Designing a minibinder against RecX

The starting design is a 75-residue helical minibinder that lays its first helix across the target, with its second helix supporting one side and its third largely out of contact. The target is the regulatory protein RecX from Bacillota, possibly just one domain of it. Every structure and every change in binding described here is computed by a model, not measured.

Target sequence: MRYNREKKELTFDEAKDKALRLLEFRSHSERELSDKLKRAGAKEEDIDEILEFCRNYGFLDDRKYAIAKAKDLKNLKKYGKRRIKSELYSKGIDAEYVEEAVSYLDEDEEDMLLPLVEKRLKGDFEKKNIDKCIRYFMYRGYGFSDIKNCIDNIKEEYGE

Starting design: MSEQRGRVAQAYIYHKVALAAKKTGSLDKEDIKKEAYEELLKFFLKANPDKDPEEVEKKLRKAFKKQVKRLKADQ

This is the structural model for those sequences.
Amino acid sequence: MRYNREKKELTFDEAKDKALRLLEFRSHSERELSDKLKRAGAKEEDIDEILEFCRNYGFLDDRKYAIAKAKDLKNLKKYGKRRIKSELYSKGIDAEYVEEAVSYLDEDEEDMLLPLVEKRLKGDFEKKNIDKCIRYFMYRGYGFSDIKNCIDNIKEEYGE
Amino acid sequence: MSEQRGRVAQAYIYHKVALAAKKTGSLDKEDIKKEAYEELLKFFLKANPDKDPEEVEKKLRKAFKKQVKRLKADQ
Repeated sequence: MRYNREKKELTFDEAKDKALRLLEFRSHSERELSDKLKRAGAKEEDIDEILEFCRNYGFLDDRKYAIAKAKDLKNLKKYGKRRIKSELYSKGIDAEYVEEAVSYLDEDEEDMLLPLVEKRLKGDFEKKNIDKCIRYFMYRGYGFSDIKNCIDNIKEEYGE
Repeated sequence: MSEQRGRVAQAYIYHKVALAAKKTGSLDKEDIKKEAYEELLKFFLKANPDKDPEEVEKKLRKAFKKQVKRLKADQ
């Protein structure tokens, strides 16, 4: 039985070409760029050199990446704080940068959540629908008590 | 726009210009352009799909000239 290996090893110049093209499209975390270069067939020594080059020129900056990404996840995806941290950890961001990035977010999470919960419930307060709503927002990183408070406020508005 | 993204673009153009000079054995702007320019143009048009193609190329021509001049000075 023969094993087919189709992955070609990149030269240093080819790996650097790919790194700079990727960074021109958008910013990356160091781990994200490293993983993409590995998948493309770059040698470990070359990846280390390319990462150092990018750091020295300011093309890679995990702190700035984390701050910008956290804002996007909150404002565009409407994620709660717990999910935002998980997303940043998955990009290889150090814990201190994760905590700093989240600390810059507005403390309006519950105010942002209320209209989202109301839209999701659509006035349907059956136990099945409430349970689905809670699971949906917990998955998006909101706390159970915050979700429940939103639901209780909405029920009071409709029940009176 | 982003100062970081502009510096990345310049670094990428310099990288391609330097490789073209090495490959052709020439520091002549026209030889380098013949070797590298079309690939660079295709890349920046793809990277900027929402921008006027003529403006993208105008910026590339300026940056390309700058990086060729930089390469000559680095020799």

The site on the target has a hydrophobic patch of L20, L23, F25 and F59, interspersed with the charged D13, K16, D17, R21 and E24. The binder's first helix runs from Q4, beside the target's G58 and F59, to L19, against the target's D13. From the second helix, F43, F44 and A47 gather around the target's E24 and F25. Each design is compared with its parent, the best so far, and substitutions always refer to the binder.

1. We begin with A9N, in the first helix, where alanine hydrogen-bonds through its backbone to the target's E24. The design is a poorer predicted binder. Asparagine rests against E24, but the backbone bond is gone, as is the contact between the binder's F44 and E24. There may be little room here for a larger side chain.

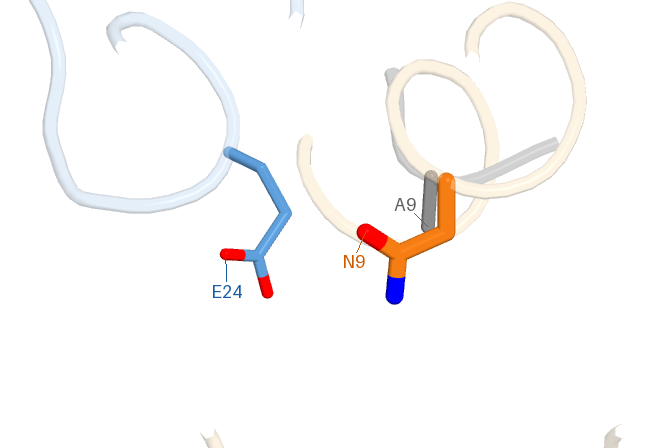
A9N beside the target's E24, with the old side chain in gray, the new one in orange and target residues in blue. Here and below, any dashes link polar atoms that lie close in one sampled model; the text goes by what most predictions agree on, which may be fewer bonds.

2. Next is F43M, replacing a second-helix ring that lies against the target's R21, E24 and F25. This design is predicted to bind more weakly. Methionine reaches only R21, and the binder's A47 loses touch with F25. A flexible chain probably covers this surface less well than a broad, flat ring.

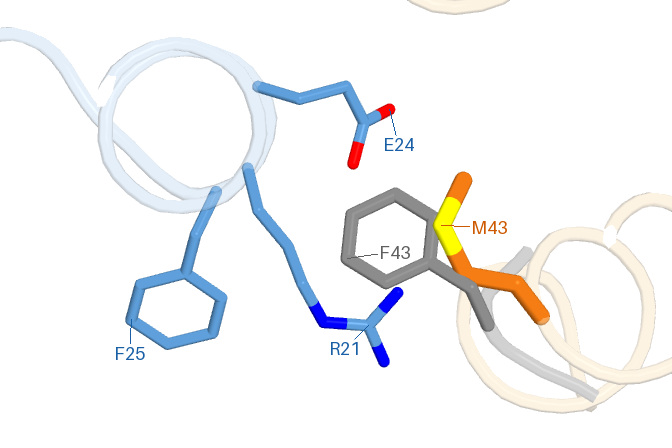
F43M with the target's R21, E24 and F25.

3. K66E reverses a charge in the third helix, at a lysine with no steady target contact. The design is more likely to bind, by the model, and becomes the parent. The glutamate makes no steady contact either, so the interface does not explain the gain.

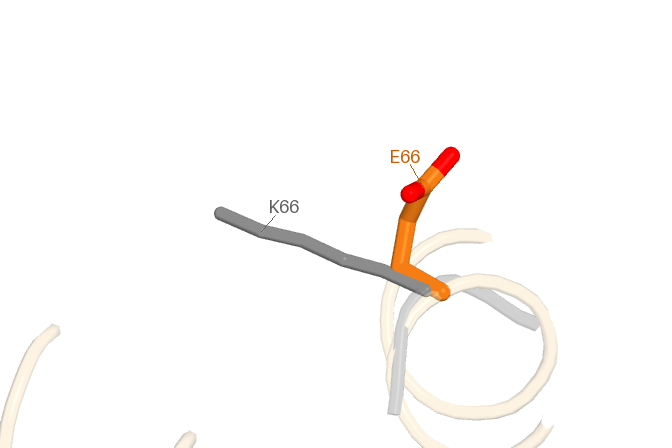
K66E, with no target residue close enough to be drawn.

4. In Y12F+R70K, the tyrosine being replaced packs against the target's L20 and R21, while the third-helix arginine has no lasting partner. We get what is expected to be a weaker binder. Phenylalanine keeps the same neighbors and K70 stays clear, but the binder's K16 now lies near the like-charged R21 of the target. That repulsion or the missing hydroxyl could matter, though the substitutions cannot be separated.

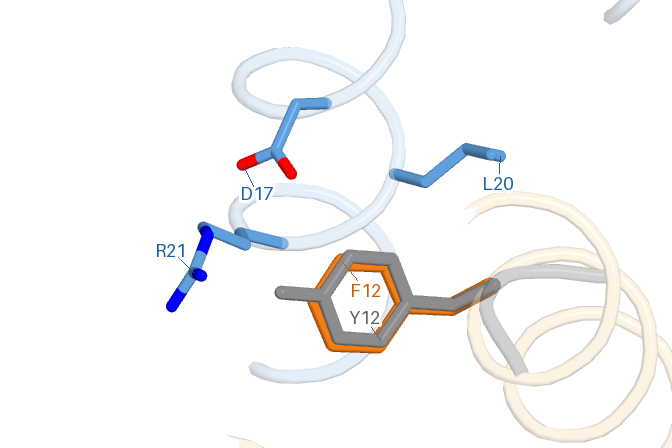
Y12F with the target's D17, L20 and R21.

5. V8I enlarges a valine that sits among the target's L23, E24 and F59. By the model, the design is less likely to bind. Isoleucine touches the same residues, while the binder's Q4 trades a hydrogen bond to the backbone of F59 for one to G58. The extra bulk finds no new partner, but the contacts give no clear reason for the loss.

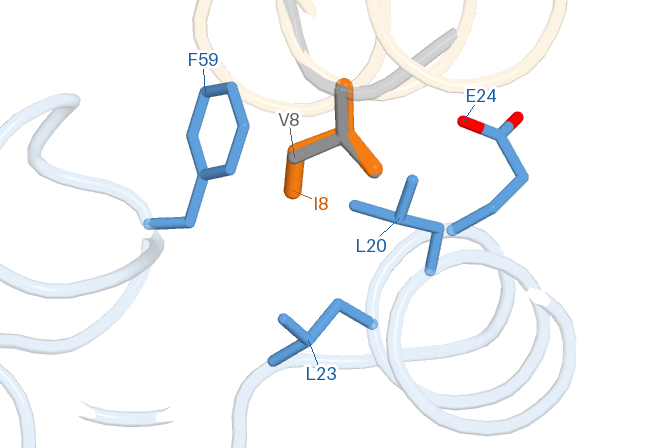
V8I among the target's L20, L23, E24 and F59.

6. L19M+A47K changes the leucine resting on the target's D13 and the alanine resting on its F25. The result is a poorer predicted binder. Methionine stays on D13, whereas lysine leaves F25 and lies against E24 without forming a salt bridge. The binder's R5 also loses its salt bridge to E24, which perhaps outweighs a new one between the binder's K22 and D13.

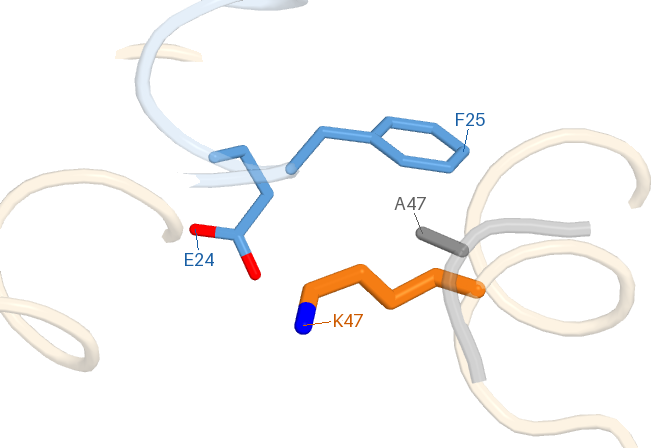
A47K beside the target's E24 and F25.

7. V8K puts a charge in place of the valine nestled against the target's L23, E24 and F59. The design is far less likely to bind, by the model, which cannot place it with confidence. Although E24 is nearby, the surroundings are largely hydrophobic, and burying a lysine there is probably costly.

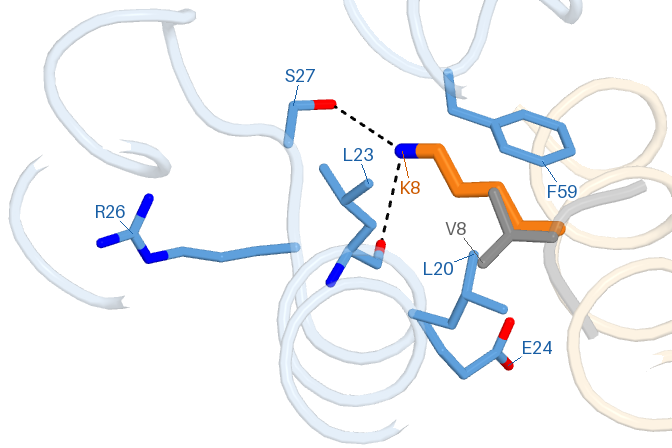
V8K with the target's L20, L23, E24, R26, S27 and F59.

8. F43Q exchanges the ring spanning the target's R21, E24 and F25 for a polar amide. This is expected to be a much weaker binder. Like methionine, glutamine touches only R21, and the binder's A9 loses its backbone bond to E24. The larger drop suggests that both the ring's shape and its nonpolar surface count.

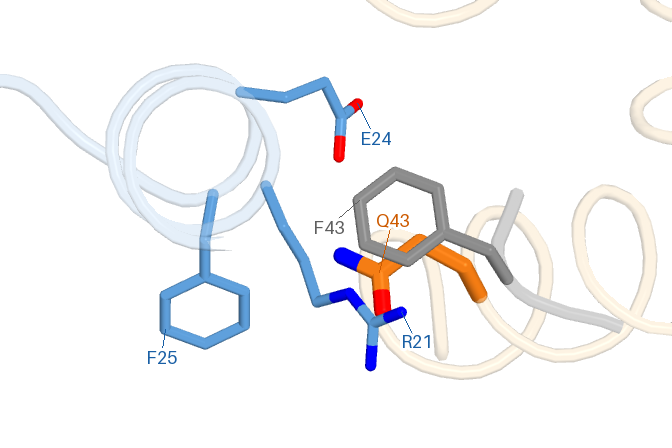
F43Q with the target's R21, E24 and F25.

9. Now consider R7L+H15V+F43R. In the parent, R7 only grazes the target's Y57, G58 and F59, and F43 covers R21, E24 and F25. H15 bonds to the backbone of the target's D13 and packs against D13, K16, D17 and L20. The design is a far poorer predicted binder, with no reliable placement. Valine cannot make histidine's side-chain hydrogen bond, and arginine at 43 would face the target's R21. Either could contribute.

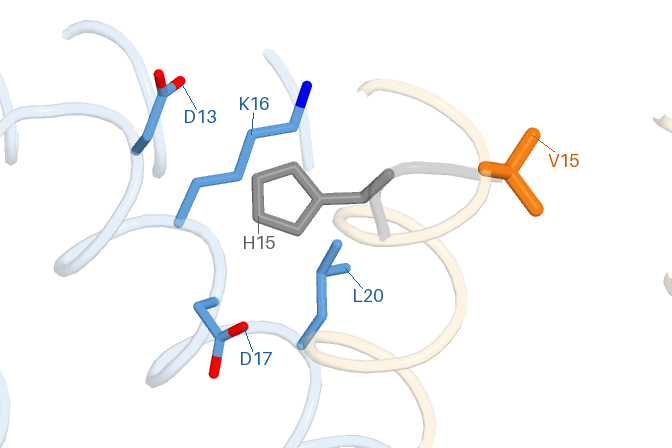
H15V, with the variant laid onto the parent's pose, beside the target's D13, K16, D17 and L20.

10. R5Y+R7A removes two first-helix arginines. R5 forms a salt bridge with the target's E24 and bonds to its backbone, while R7 brushes the target's Y57, G58 and F59. Binding is predicted to be much weaker, and the model settles on no convincing arrangement. Losing the charge pair with E24 is a plausible cause, though R5Y is not tested alone.

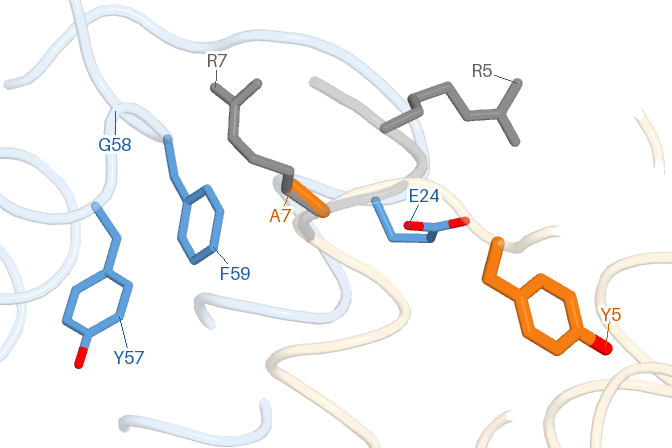
R5Y and R7A with the target's E24, Y57, G58 and F59.

11. F43Y+A47R+K62E alters the ring on the target's R21, E24 and F25, the alanine on F25, and a third-helix lysine without a steady contact. This design is predicted to bind more tightly, and all three substitutions carry forward. Tyrosine packs on R21 and E24 and adds a hydrogen bond to E24. Arginine lies against F25, forms a salt bridge with E24 and bonds to its backbone, while E62 stays off the target. The richer network around E24 is a likely reason, but no single substitution can take the credit.

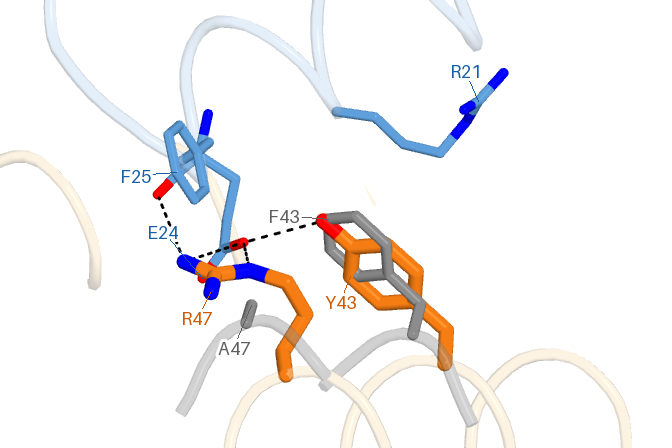
F43Y and A47R with the target's R21, E24 and F25.

12. R5W+R7D replaces the arginine paired with the target's E24 and the one now bonded to the backbone of its Y57. The design is expected to be a far weaker binder than the new parent. The binder shifts, with tryptophan on the target's F25 and aspartate touching F59 and pairing with the target's K64. These contacts apparently fail to make up for the arginines' bonds and for lost packing by the binder's V8 and A11.

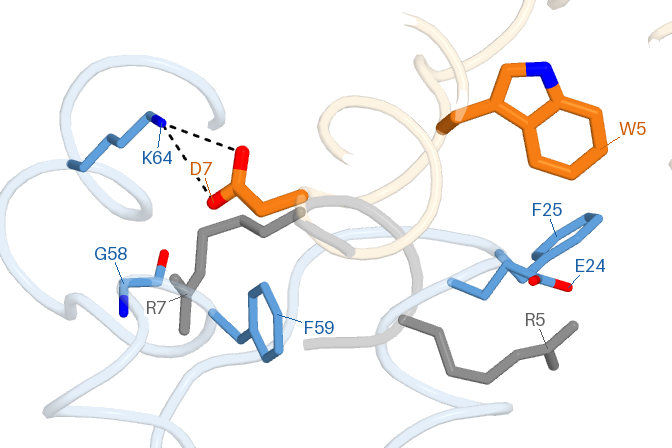
R5W and R7D, with the parent laid onto the new pose, near the target's E24, F25, G58, F59 and K64.

13. We return to V8I, in a parent whose valine touches the target's L20 as well as L23, E24 and F59. The design is predicted to bind about as tightly as the parent, which stays. Isoleucine keeps all but L20, and the binder's R5 loses its bond to the backbone of E24. The cost of extra bulk seems to depend on the background, but it helps in neither.

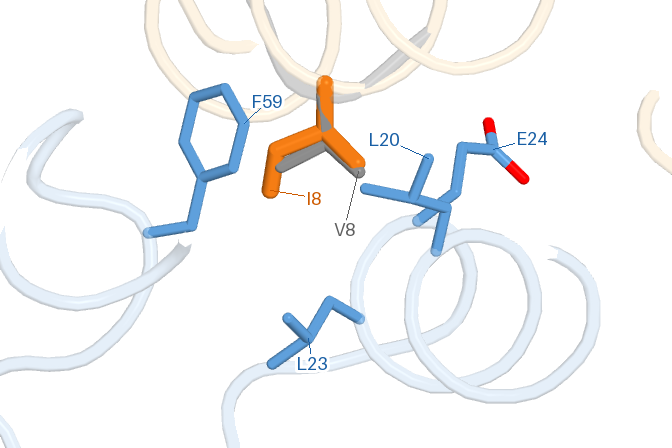
V8I with the target's L20, L23, E24 and F59.

14. R7H+A11V+R47M changes the arginine bonded to the target's Y57 backbone, the alanine on F59, and the arginine holding E24 and F25. The model makes this design less likely to bind. It docks differently, with valine among the target's L20, L23, E24 and F59, histidine bonded to the G58 backbone, and methionine without a steady contact. A larger residue at 11 may displace the helix just as the anchor at 47 is removed.

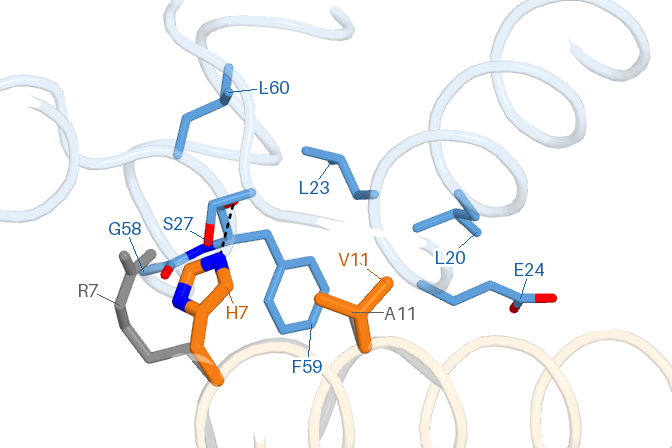
R7H and A11V, with the parent laid onto the new pose, near the target's L20, L23, E24, S27, G58, F59 and L60.

15. Q4Y+L19V acts at both ends of the first helix's contact surface. Glutamine bonds to the target's G58 backbone and touches F59, and leucine rests on D13. The design is a better predicted binder and takes over as parent. Tyrosine hydrogen-bonds to the backbones of the target's L23 and F59 and packs against S27 and F59, while valine stays on D13. A ring with a polar tip plausibly suits this mix of hydrophobic surface and exposed backbone, though L19V may also contribute.

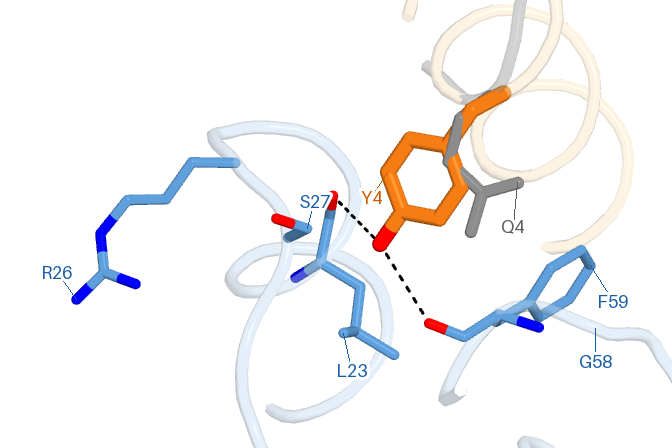
Q4Y with the target's L23, R26, S27, G58 and F59.

16. Y4L+H15Y+K16H replaces the tyrosine held by the target's L23, S27 and F59, the histidine bonded to the backbones of D13 and D17, and the lysine paired with D17. The design is predicted to bind far more weakly, and its position on the target is uncertain. Polar anchors at both ends of the helix change together, which may explain the drop without showing which matters most.

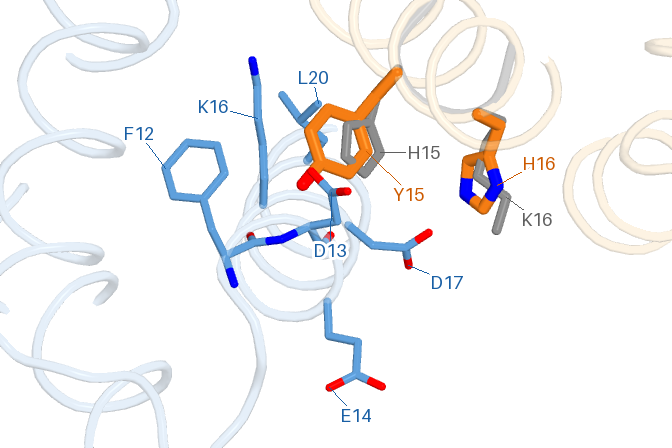
H15Y and K16H, with the variant laid onto the parent's pose, near the target's F12, D13, E14, K16, D17 and L20.

17. A11P+R47V+R70H changes the alanine on the target's F59, the arginine gripping E24 and F25, and a third-helix arginine in slight contact with Y57. The outcome is a much poorer predicted binder, sitting in a different orientation. Proline touches the target's L23, E24 and F59, histidine meets Y57, and valine has no steady partner. Proline probably strains the helix, and valine cannot replace arginine's bonds to E24.

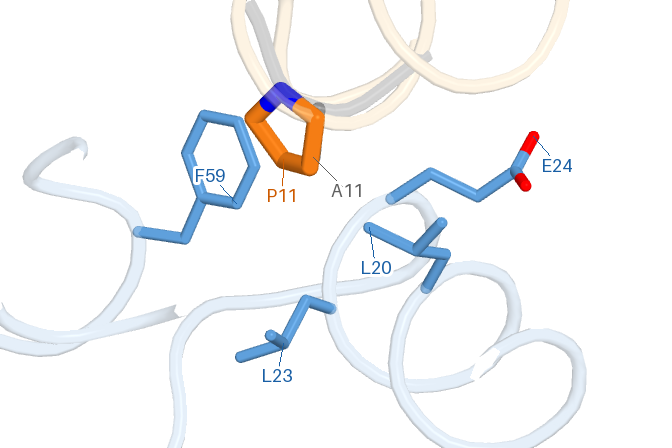
A11P, with the parent laid onto the new pose, near the target's L20, L23, E24 and F59.

The best overall is design 15, which carries Q4Y+L19V+F43Y+A47R+K62E+K66E. It is expected to be a far stronger binder than the starting design, and its interface is predicted with confidence.

Final design: MSEYRGRVAQAYIYHKVAVAAKKTGSLDKEDIKKEAYEELLKYFLKRNPDKDPEEVEKKLREAFKEQVKRLKADQ

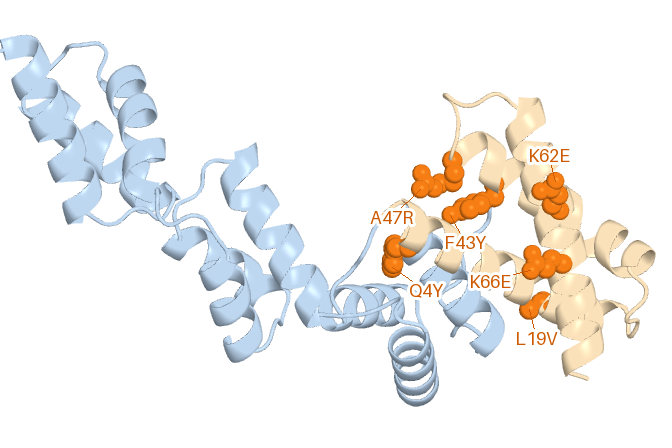
The final complex, with the target in pale blue, the binder in pale orange and the side chains that differ from the start as orange spheres.

So what does this target want? The predictions favor a helix with compact hydrophobic residues, V8 and A11, over the patch formed by the target's L20, L23 and F59, with Y12 lying against L20 and R21. At one end, they favor the binder's Y4 and R7 bonding to exposed target backbone. At the other, the best design keeps H15 and places the binder's K16 and K22 against the target's D17 and D13. Around the target's E24, they favor arginines at 5 and 47 and an aromatic residue at 43, with tyrosine able to add a hydrogen bond. Several of these preferences rest on grouped substitutions, and the glutamates at 62 and 66 have no evident role at the interface.

The predictions argue against a charge at binder position 8, extra bulk at 9, and losing the ring at 43. With less certainty about the individual cause, they also disfavor valine or proline at 11, replacing H15, and removing the arginines that hold the target's E24.